# Mutations in a minibinder directed at a DUF3124 protein

## The target and its site

The target was a bacterial DUF3124 domain-containing protein, possibly a single domain of it. The site comprised an exposed β-strand and neighbouring loops bearing hydrophobic and aromatic side chains. All structures and binding effects described here were computed, and none was measured experimentally.

Target sequence: MRCEKKTILTVFMMILMITGIFPGHGNASSAISLLKGQSVYVPIYSHIYHGNRERPFDLTATLSIRNTDPKQEIILVSADYFDSDGKFLKNYVEKPVKLKNFATIRYIIKSKDKSGGSGAKFIVRWESKEPVNPPLIEAIMISTRSGQGISFISRGQAIKE

Starting binder, 63 residues: ESFDPEKMKNYSMEEALEIFREYGVTVRQEGDSYVAEKGNLTARFDADIDTGIAGNILDIMEQ

Predicted starting complex, target first:
Amino acid sequence: MRCEKKTILTVFMMILMITGIFPGHGNASSAISLLKGQSVYVPIYSHIYHGNRERPFDLTATLSIRNTDPKQEIILVSADYFDSDGKFLKNYVEKPVKLKNFATIRYIIKSKDKSGGSGAKFIVRWESKEPVNPPLIEAIMISTRSGQGISFISRGQAIKE
Amino acid sequence: ESFDPEKMKNYSMEEALEIFREYGVTVRQEGDSYVAEKGNLTARFDADIDTGIAGNILDIMEQ
Repeated sequence: MRCEKKTILTVFMMILMITGIFPGHGNASSAISLLKGQSVYVPIYSHIYHGNRERPFDLTATLSIRNTDPKQEIILVSADYFDSDGKFLKNYVEKPVKLKNFATIRYIIKSKDKSGGSGAKFIVRWESKEPVNPPLIEAIMISTRSGQGISFISRGQAIKE
Repeated sequence: ESFDPEKMKNYSMEEALEIFREYGVTVRQEGDSYVAEKGNLTARFDADIDTGIAGNILDIMEQ
């Protein structure tokens, strides 16, 4: 009987925390969410222009996948390449690949490969047994012409399939 | 919206970079190159490229 008043107060405070009165992440302006997988959209640019009647400016594209987790491996499941109209062309990951902590894998789309057109993209799928820092997934496009210092970096965007 | 990369070949690089900024592309100089950023896209190009080529870069970044 002597703890009844304290018990009621304790339950009240627990209810307040359940209802979200407890402060959120007020100082966590850069919180990192650990994940067990994603689908990631990566724009690819193989040419610079289409509205210009001059010759297109060809680029070589490199898809880069970096496991940023210091401890855990990830599984690279697929890297599906699609053309401007969303037509599937090729999966660059023939078999799932284990990517060790801090490891990088790259896939090259050569400048002569014009199948993707101006609006090509990858959909990259990865998974992990444990929650991990999500991999850094991006594309780097560079000019193939001598004396032309042009490059793009296209950062992947997580999507829900 | 209606952007014509053909017209940019007649601009100075300084004028071309102002057009980048009008389209919401941030541009900074790093050594002998410019770095242009919008959304998930970053472009780097030599500061001495033809401004017509800069116009084509902006056309991509606006899409």

Strand 3 of the starting binder paired with the target, its N40, T42, R44 and D46 forming backbone hydrogen bonds to target R155, I153, S151 and G149. Binder helix 3 lay against target Y45, I48, I150 and F152. Each mutant was made from the baseline, the best design up to that point, and compared with it.

## Helix 3 and the pairing strand

N56H/I57V was predicted to be a better binder than the starting design. In helix 3, H56 kept the asparagine's contact with target I48 and also reached target H50, while the smaller V57 still packed against target I150 and F152. The histidine ring may have offered more surface, but neither mutation was tested alone. Both were retained.

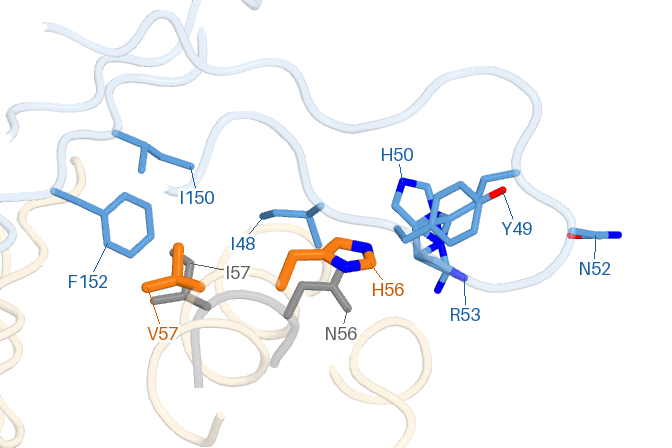
N56H/I57V near target I48, H50, I150 and F152, with old side chains gray, new ones orange and target residues blue. In every panel, a dashed line is a polar contact in that particular model; a bond that most other predictions lack is treated as absent in the text.

The computed effect of A43G on binding was a reduction. The alanine in strand 3 had rested against target F152, whereas glycine only grazed target S151 and F152. Removing the methyl group presumably cost some hydrophobic contact in this background.

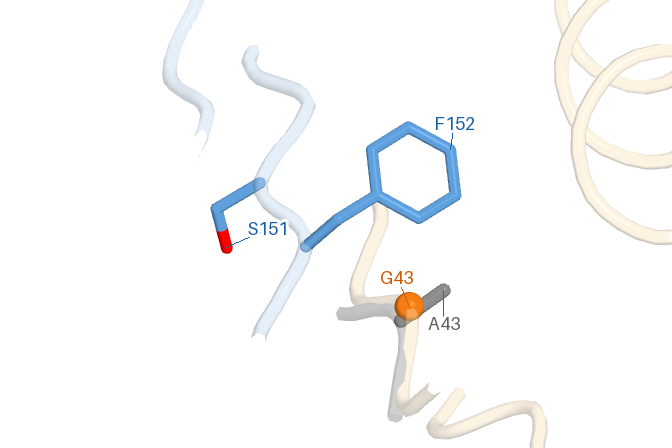
A43G beside target S151 and F152.

The A43L/R44D mutant appeared much weaker in the model, which could not place it reliably. Binder A43 had met target F152, and R44 had paired with target S151. Leucine may have been too bulky, or aspartate, a poor strand former, may have disturbed the pairing.

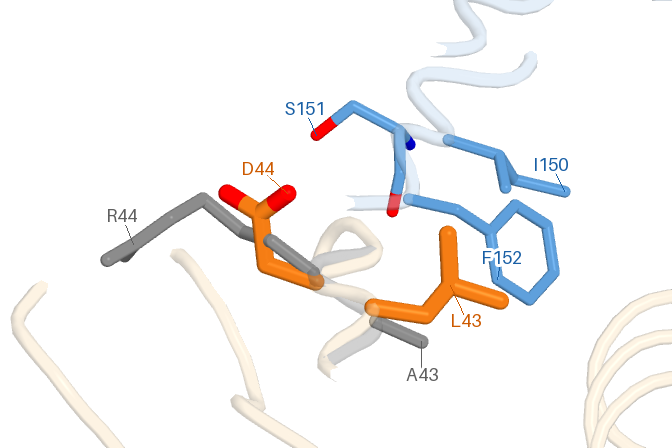
A43L/R44D laid onto the baseline pose near target I150, S151 and F152.

Under D46P, predicted affinity rose, and the mutation was kept. The aspartate at the end of strand 3 had hydrogen-bonded to the backbone of target G149. Proline gave up those bonds and packed against target Q148 and G149, while binder I53 lost contact with target I150. Its ring may have stiffened the strand end enough to outweigh these losses.

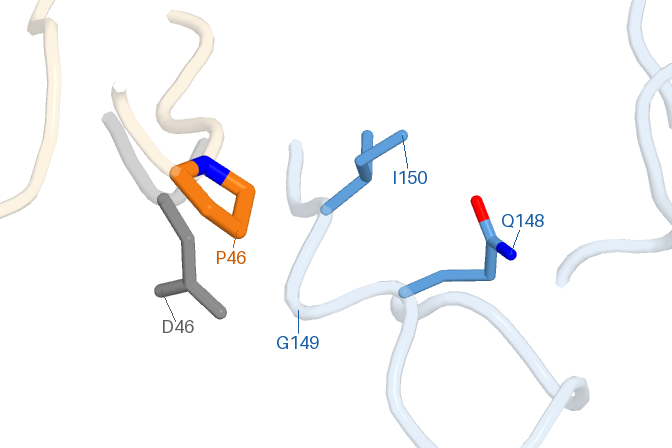
D46P beside target Q148, G149 and I150.

For L41E/I49V, modelled binding was far weaker than the baseline's, and no dependable complex emerged. Binder L41 had nestled among target Y45, F152 and S154, whereas loop residue I49 scarcely reached target Q148. A charge against the aromatic rings was the likelier cause, though it was not isolated.

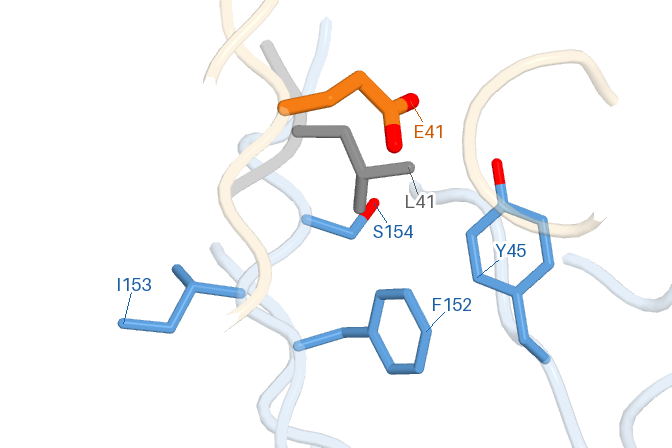
L41E laid onto the baseline pose near target Y45, F152 and S154.

Applied to the baseline, H56Q was predicted to be about neutral and was not adopted. The histidine by then lay against target Y49; glutamine touched target Y49 and F57, and binder I49 gained contact with target I150. A ring was apparently not essential here.

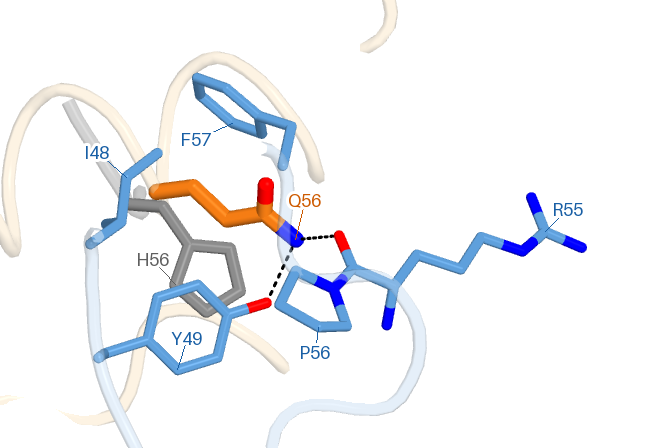
H56Q near target Y49 and F57.

N40F/V57E was likely, by computation, a much poorer binder, with no well-defined position on the target. Binder N40 had paired with target R155, and V57 had covered target I150 and F152. Burying glutamate against those nonpolar side chains would be costly, although the phenylalanine may also have contributed.

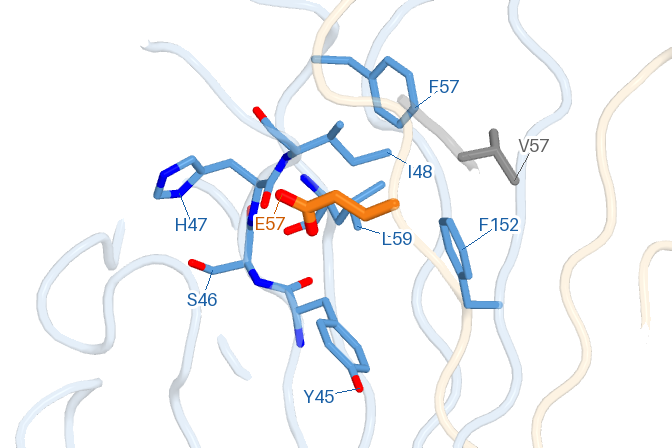
V57E laid onto the baseline pose near target I48, F57 and F152.

The predicted effect of A43G/D59L was an improvement, and both mutations were carried forward. G43 again only brushed target S151 and F152. In helix 3, D59 had skimmed target Y49, and L59 skimmed target H50. Elsewhere, binder N40 added a hydrogen bond to target R155, binder M61 reached target F152, and binder Q63 reached target Y45. Since A43G alone had fared worse on an earlier baseline, the leucine or the combination probably accounted for the gain.

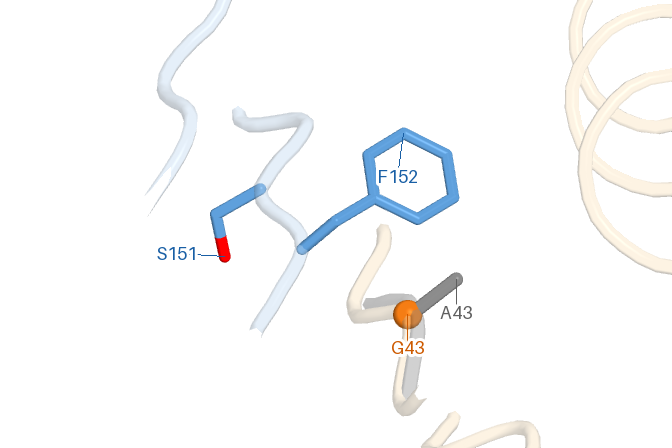
A43G next to target S151 and F152.

## The loop before strand 3 and the hydrophobic core

Modelled with the target, G39D/I60L seemed a weaker binder, and its pose shifted. The backbone of loop residue G39 had hydrogen-bonded to target R155, whereas aspartate made no lasting contact. Like isoleucine, L60 in helix 3 touched target Y45, I48, F57 and F152. Binder N40 lost its extra bond to target R155, and binder Q63 left target Y45. Either mutation could have been responsible.

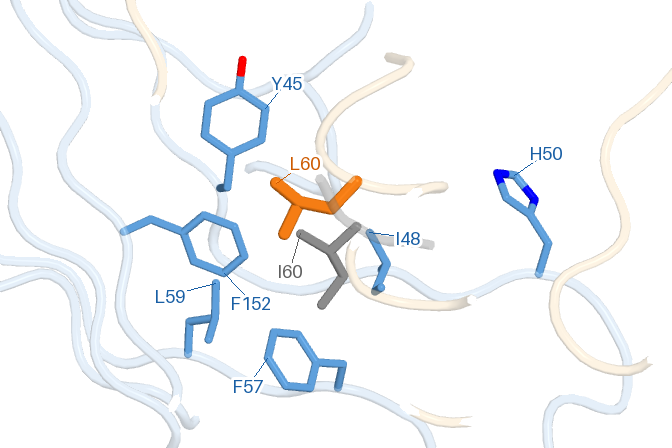
I60L among target Y45, I48, F57 and F152.

With G39N alone, computed affinity fell. Asparagine preserved the backbone bond to target R155, but the extra bond from binder N40 disappeared again. Both replacements at position 39 thus accompanied the same loss, suggesting that glycine's flexibility helped the loop orient N40.

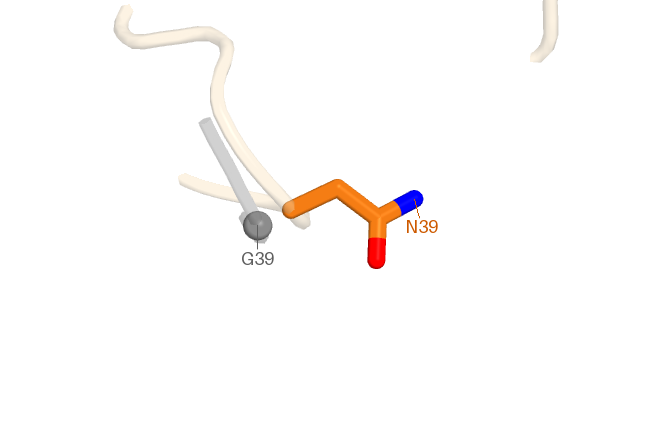
G39N, with no target residue close enough to be drawn.

Binding of L41V/F45L was predicted to be far weaker than the baseline's. In strand 3, V41 kept the leucine's partners, target Y45, F152 and S154, and added target P43. L45 packed against target I150, which the phenylalanine had only grazed, and binder I49 reached it too. However, binder N40 traded its extra bond to target R155 for one to that residue's backbone, and binder I60 and Q63 lost target F57 and Y45, respectively. The two smaller side chains may have loosened the packing between strand and helix.

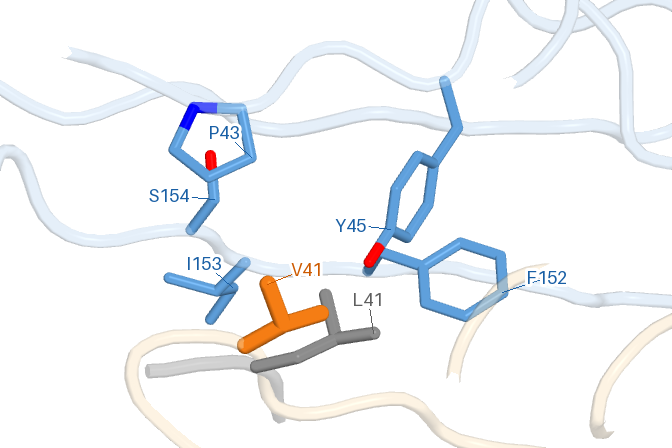
L41V near target P43, Y45, F152 and S154.

I19V disfavored binding in the prediction, although neither residue at this helix 2 position touched the target consistently. Binder I49 gained target I150, and binder N40 lost its extra bond to target R155. The contacts offered no direct explanation; an effect through the binder's fold was possible.

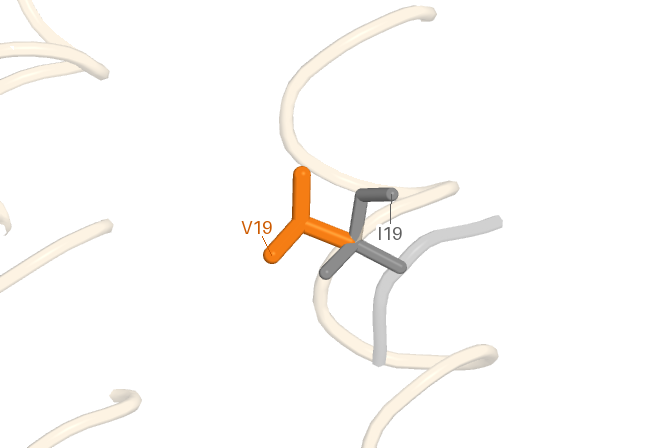
I19V, with no target residue within drawing distance.

## Helix 3 and the ends of the strand

I60R was expected to be a much poorer binder, and its placement was uncertain. The isoleucine had sat among target Y45, I48, F57 and F152. A long, charged side chain probably suited that hydrophobic pocket badly.

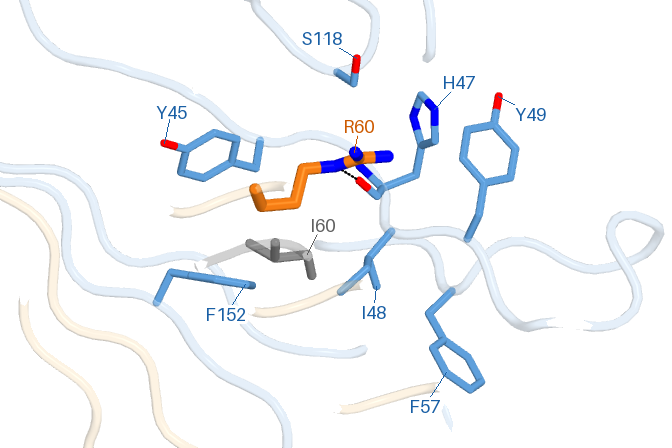
I60R near target Y45, I48, F57 and F152.

The modelled effect of F45R/I60V was a large reduction, again without a credible complex. Binder F45 had only brushed target G149 and I150, but may have supported the binder's own core, where arginine would be disruptive. Valine may also have underfilled the pocket that held I60.

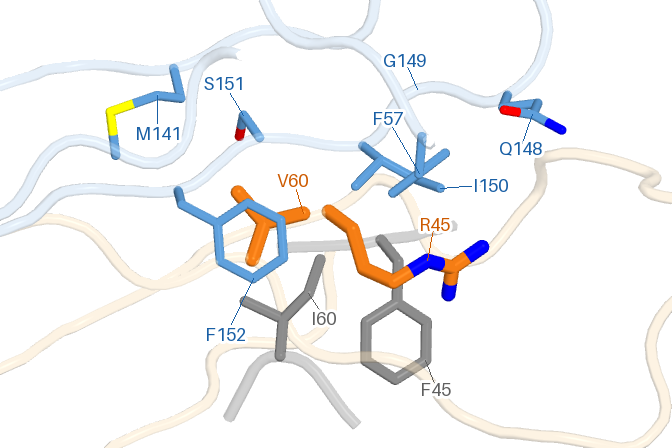
F45R/I60V laid onto the baseline pose near target F57, I150 and F152.

The N40D/P46L mutant seemed far weaker in the model and could not be positioned with confidence. Binder N40 had bonded to and packed against target R155, and P46 had rested on target Q148 and G149. Aspartate might have attracted the arginine, but any such benefit did not rescue the pair.

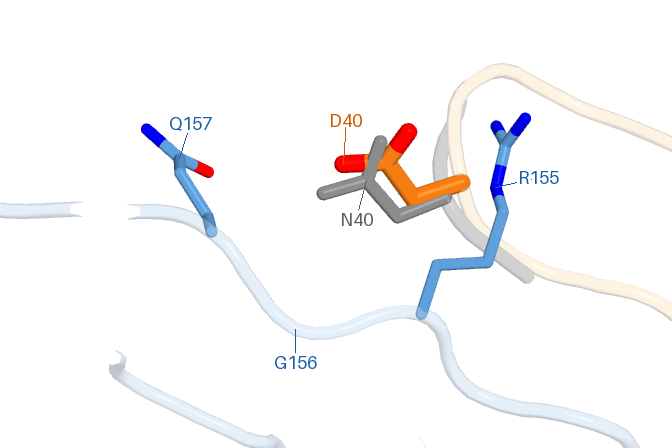
N40D laid onto the baseline pose near target R155, G156 and Q157.

Under N40Y/P46R, predicted affinity dropped sharply, and the binding mode was likewise unresolved. Tyrosine replaced the small amide beside target R155, and flexible arginine replaced the rigid ring beside target Q148 and G149. As in the preceding mutant, both ends of the pairing changed, so their contributions could not be separated.

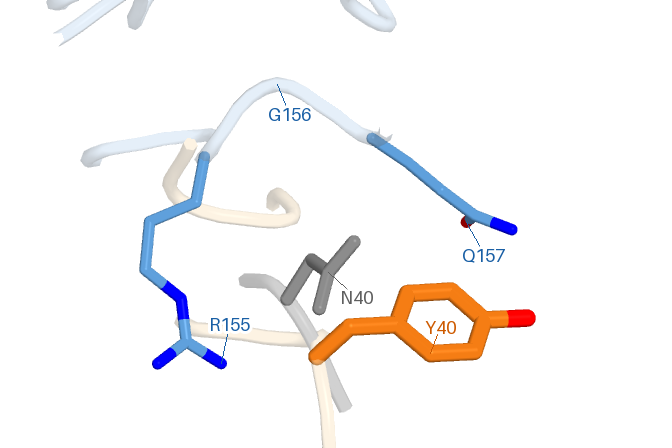
N40Y laid onto the baseline pose near target R155, G156 and Q157.

For I49E/L59I, computed binding was far below the baseline's, with no reliable arrangement on the target. Binder I49 and L59 had only glanced off target Q148 and H50, respectively, which explained little. Glutamate near target I150, or a β-branched residue in the helix, may have been unfavorable.

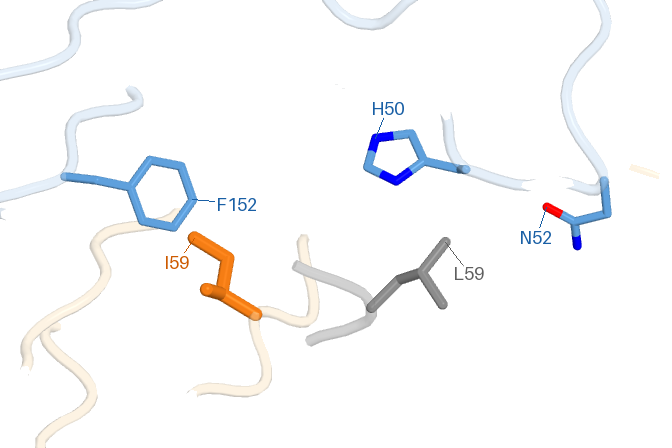
L59I laid onto the baseline pose near target H50, N52 and F152.

I60Y was predicted to disfavor binding strongly. Tyrosine kept target Y45 and F152 but lost target I48 and F57, and binder M61 left target F152. New hydrogen bonds from binder E6 and D50 to target G51 and H50, respectively, did not compensate, nor did binder I49 reaching target I150. The ring probably did not fit the pocket that isoleucine had filled.

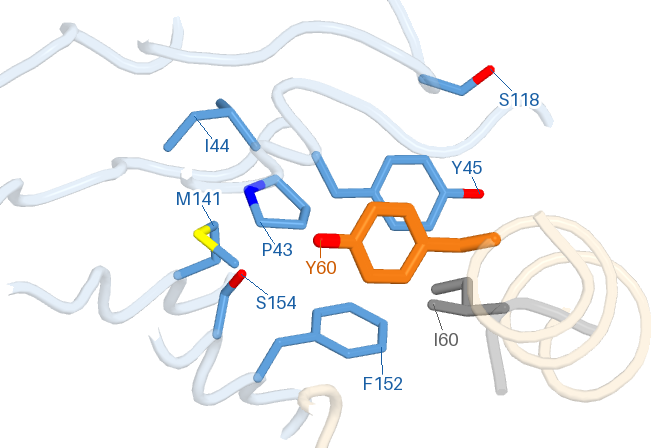
I60Y near target Y45, S118 and F152.

I49L/M61F was, according to the model, likely a better binder, and both mutations were retained. In the loop, L49 packed against target I150, whereas isoleucine had scarcely touched target Q148. In helix 3, F61 took over the methionine's contact with target F152. Fuller hydrophobic coverage and ring-to-ring packing were plausible contributors, but were not tested separately.

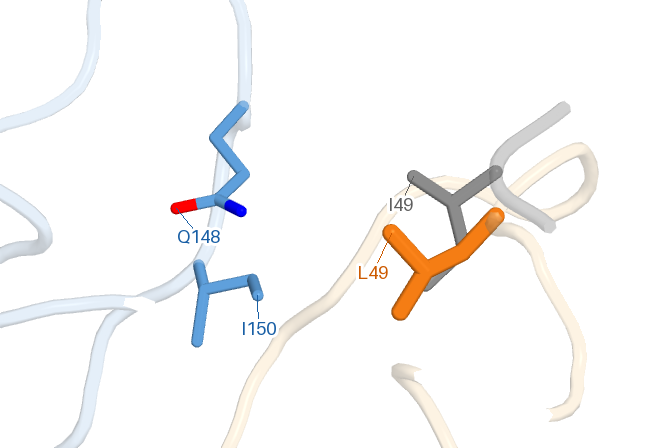
I49L beside target Q148 and I150.

## What the target wants from a binder

The best design carried A43G/D46P/I49L/N56H/I57V/D59L/M61F. It was predicted to bind far better than the starting design, with a confidently modelled interface.

Final sequence: ESFDPEKMKNYSMEEALEIFREYGVTVRQEGDSYVAEKGNLTGRFPADLDTGIAGHVLLIFEQ

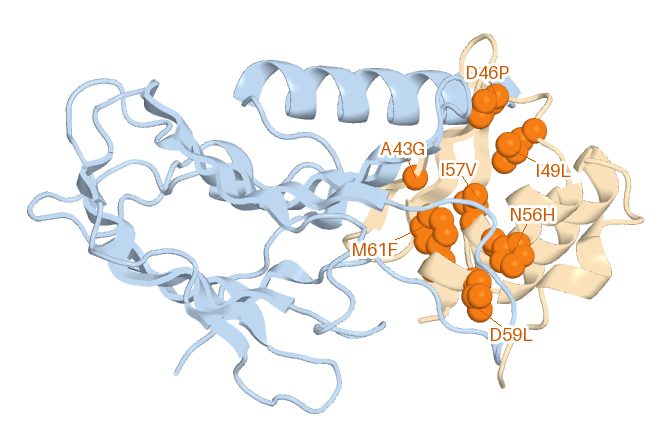
The final complex, with the target pale blue, the binder pale orange and side chains differing from the start as orange spheres.

The predictions favored a binder that paired through N40, T42 and R44 with target R155, I153 and S151, with flexible glycine at binder position 39 and proline at 46. They also favored nonpolar cover over target Y45, I48, F57, I150 and F152, supplied by binder L41, L49, V57, I60 and F61. Isoleucine at 60 fared better than either replacement tested alone. At the rim, position 56 accepted histidine or glutamine, and glycine at 43 was favored only alongside leucine at 59.

The predictions argued against charge or an aromatic ring at binder position 60, side chains at 39, and shortening I19 away from the interface. Less certainly, since the mutations came in pairs, they disfavored charges at 41, 45, 49 and 57, smaller residues at 41 and 45, leucine at 43 with aspartate at 44, and replacing N40 or P46.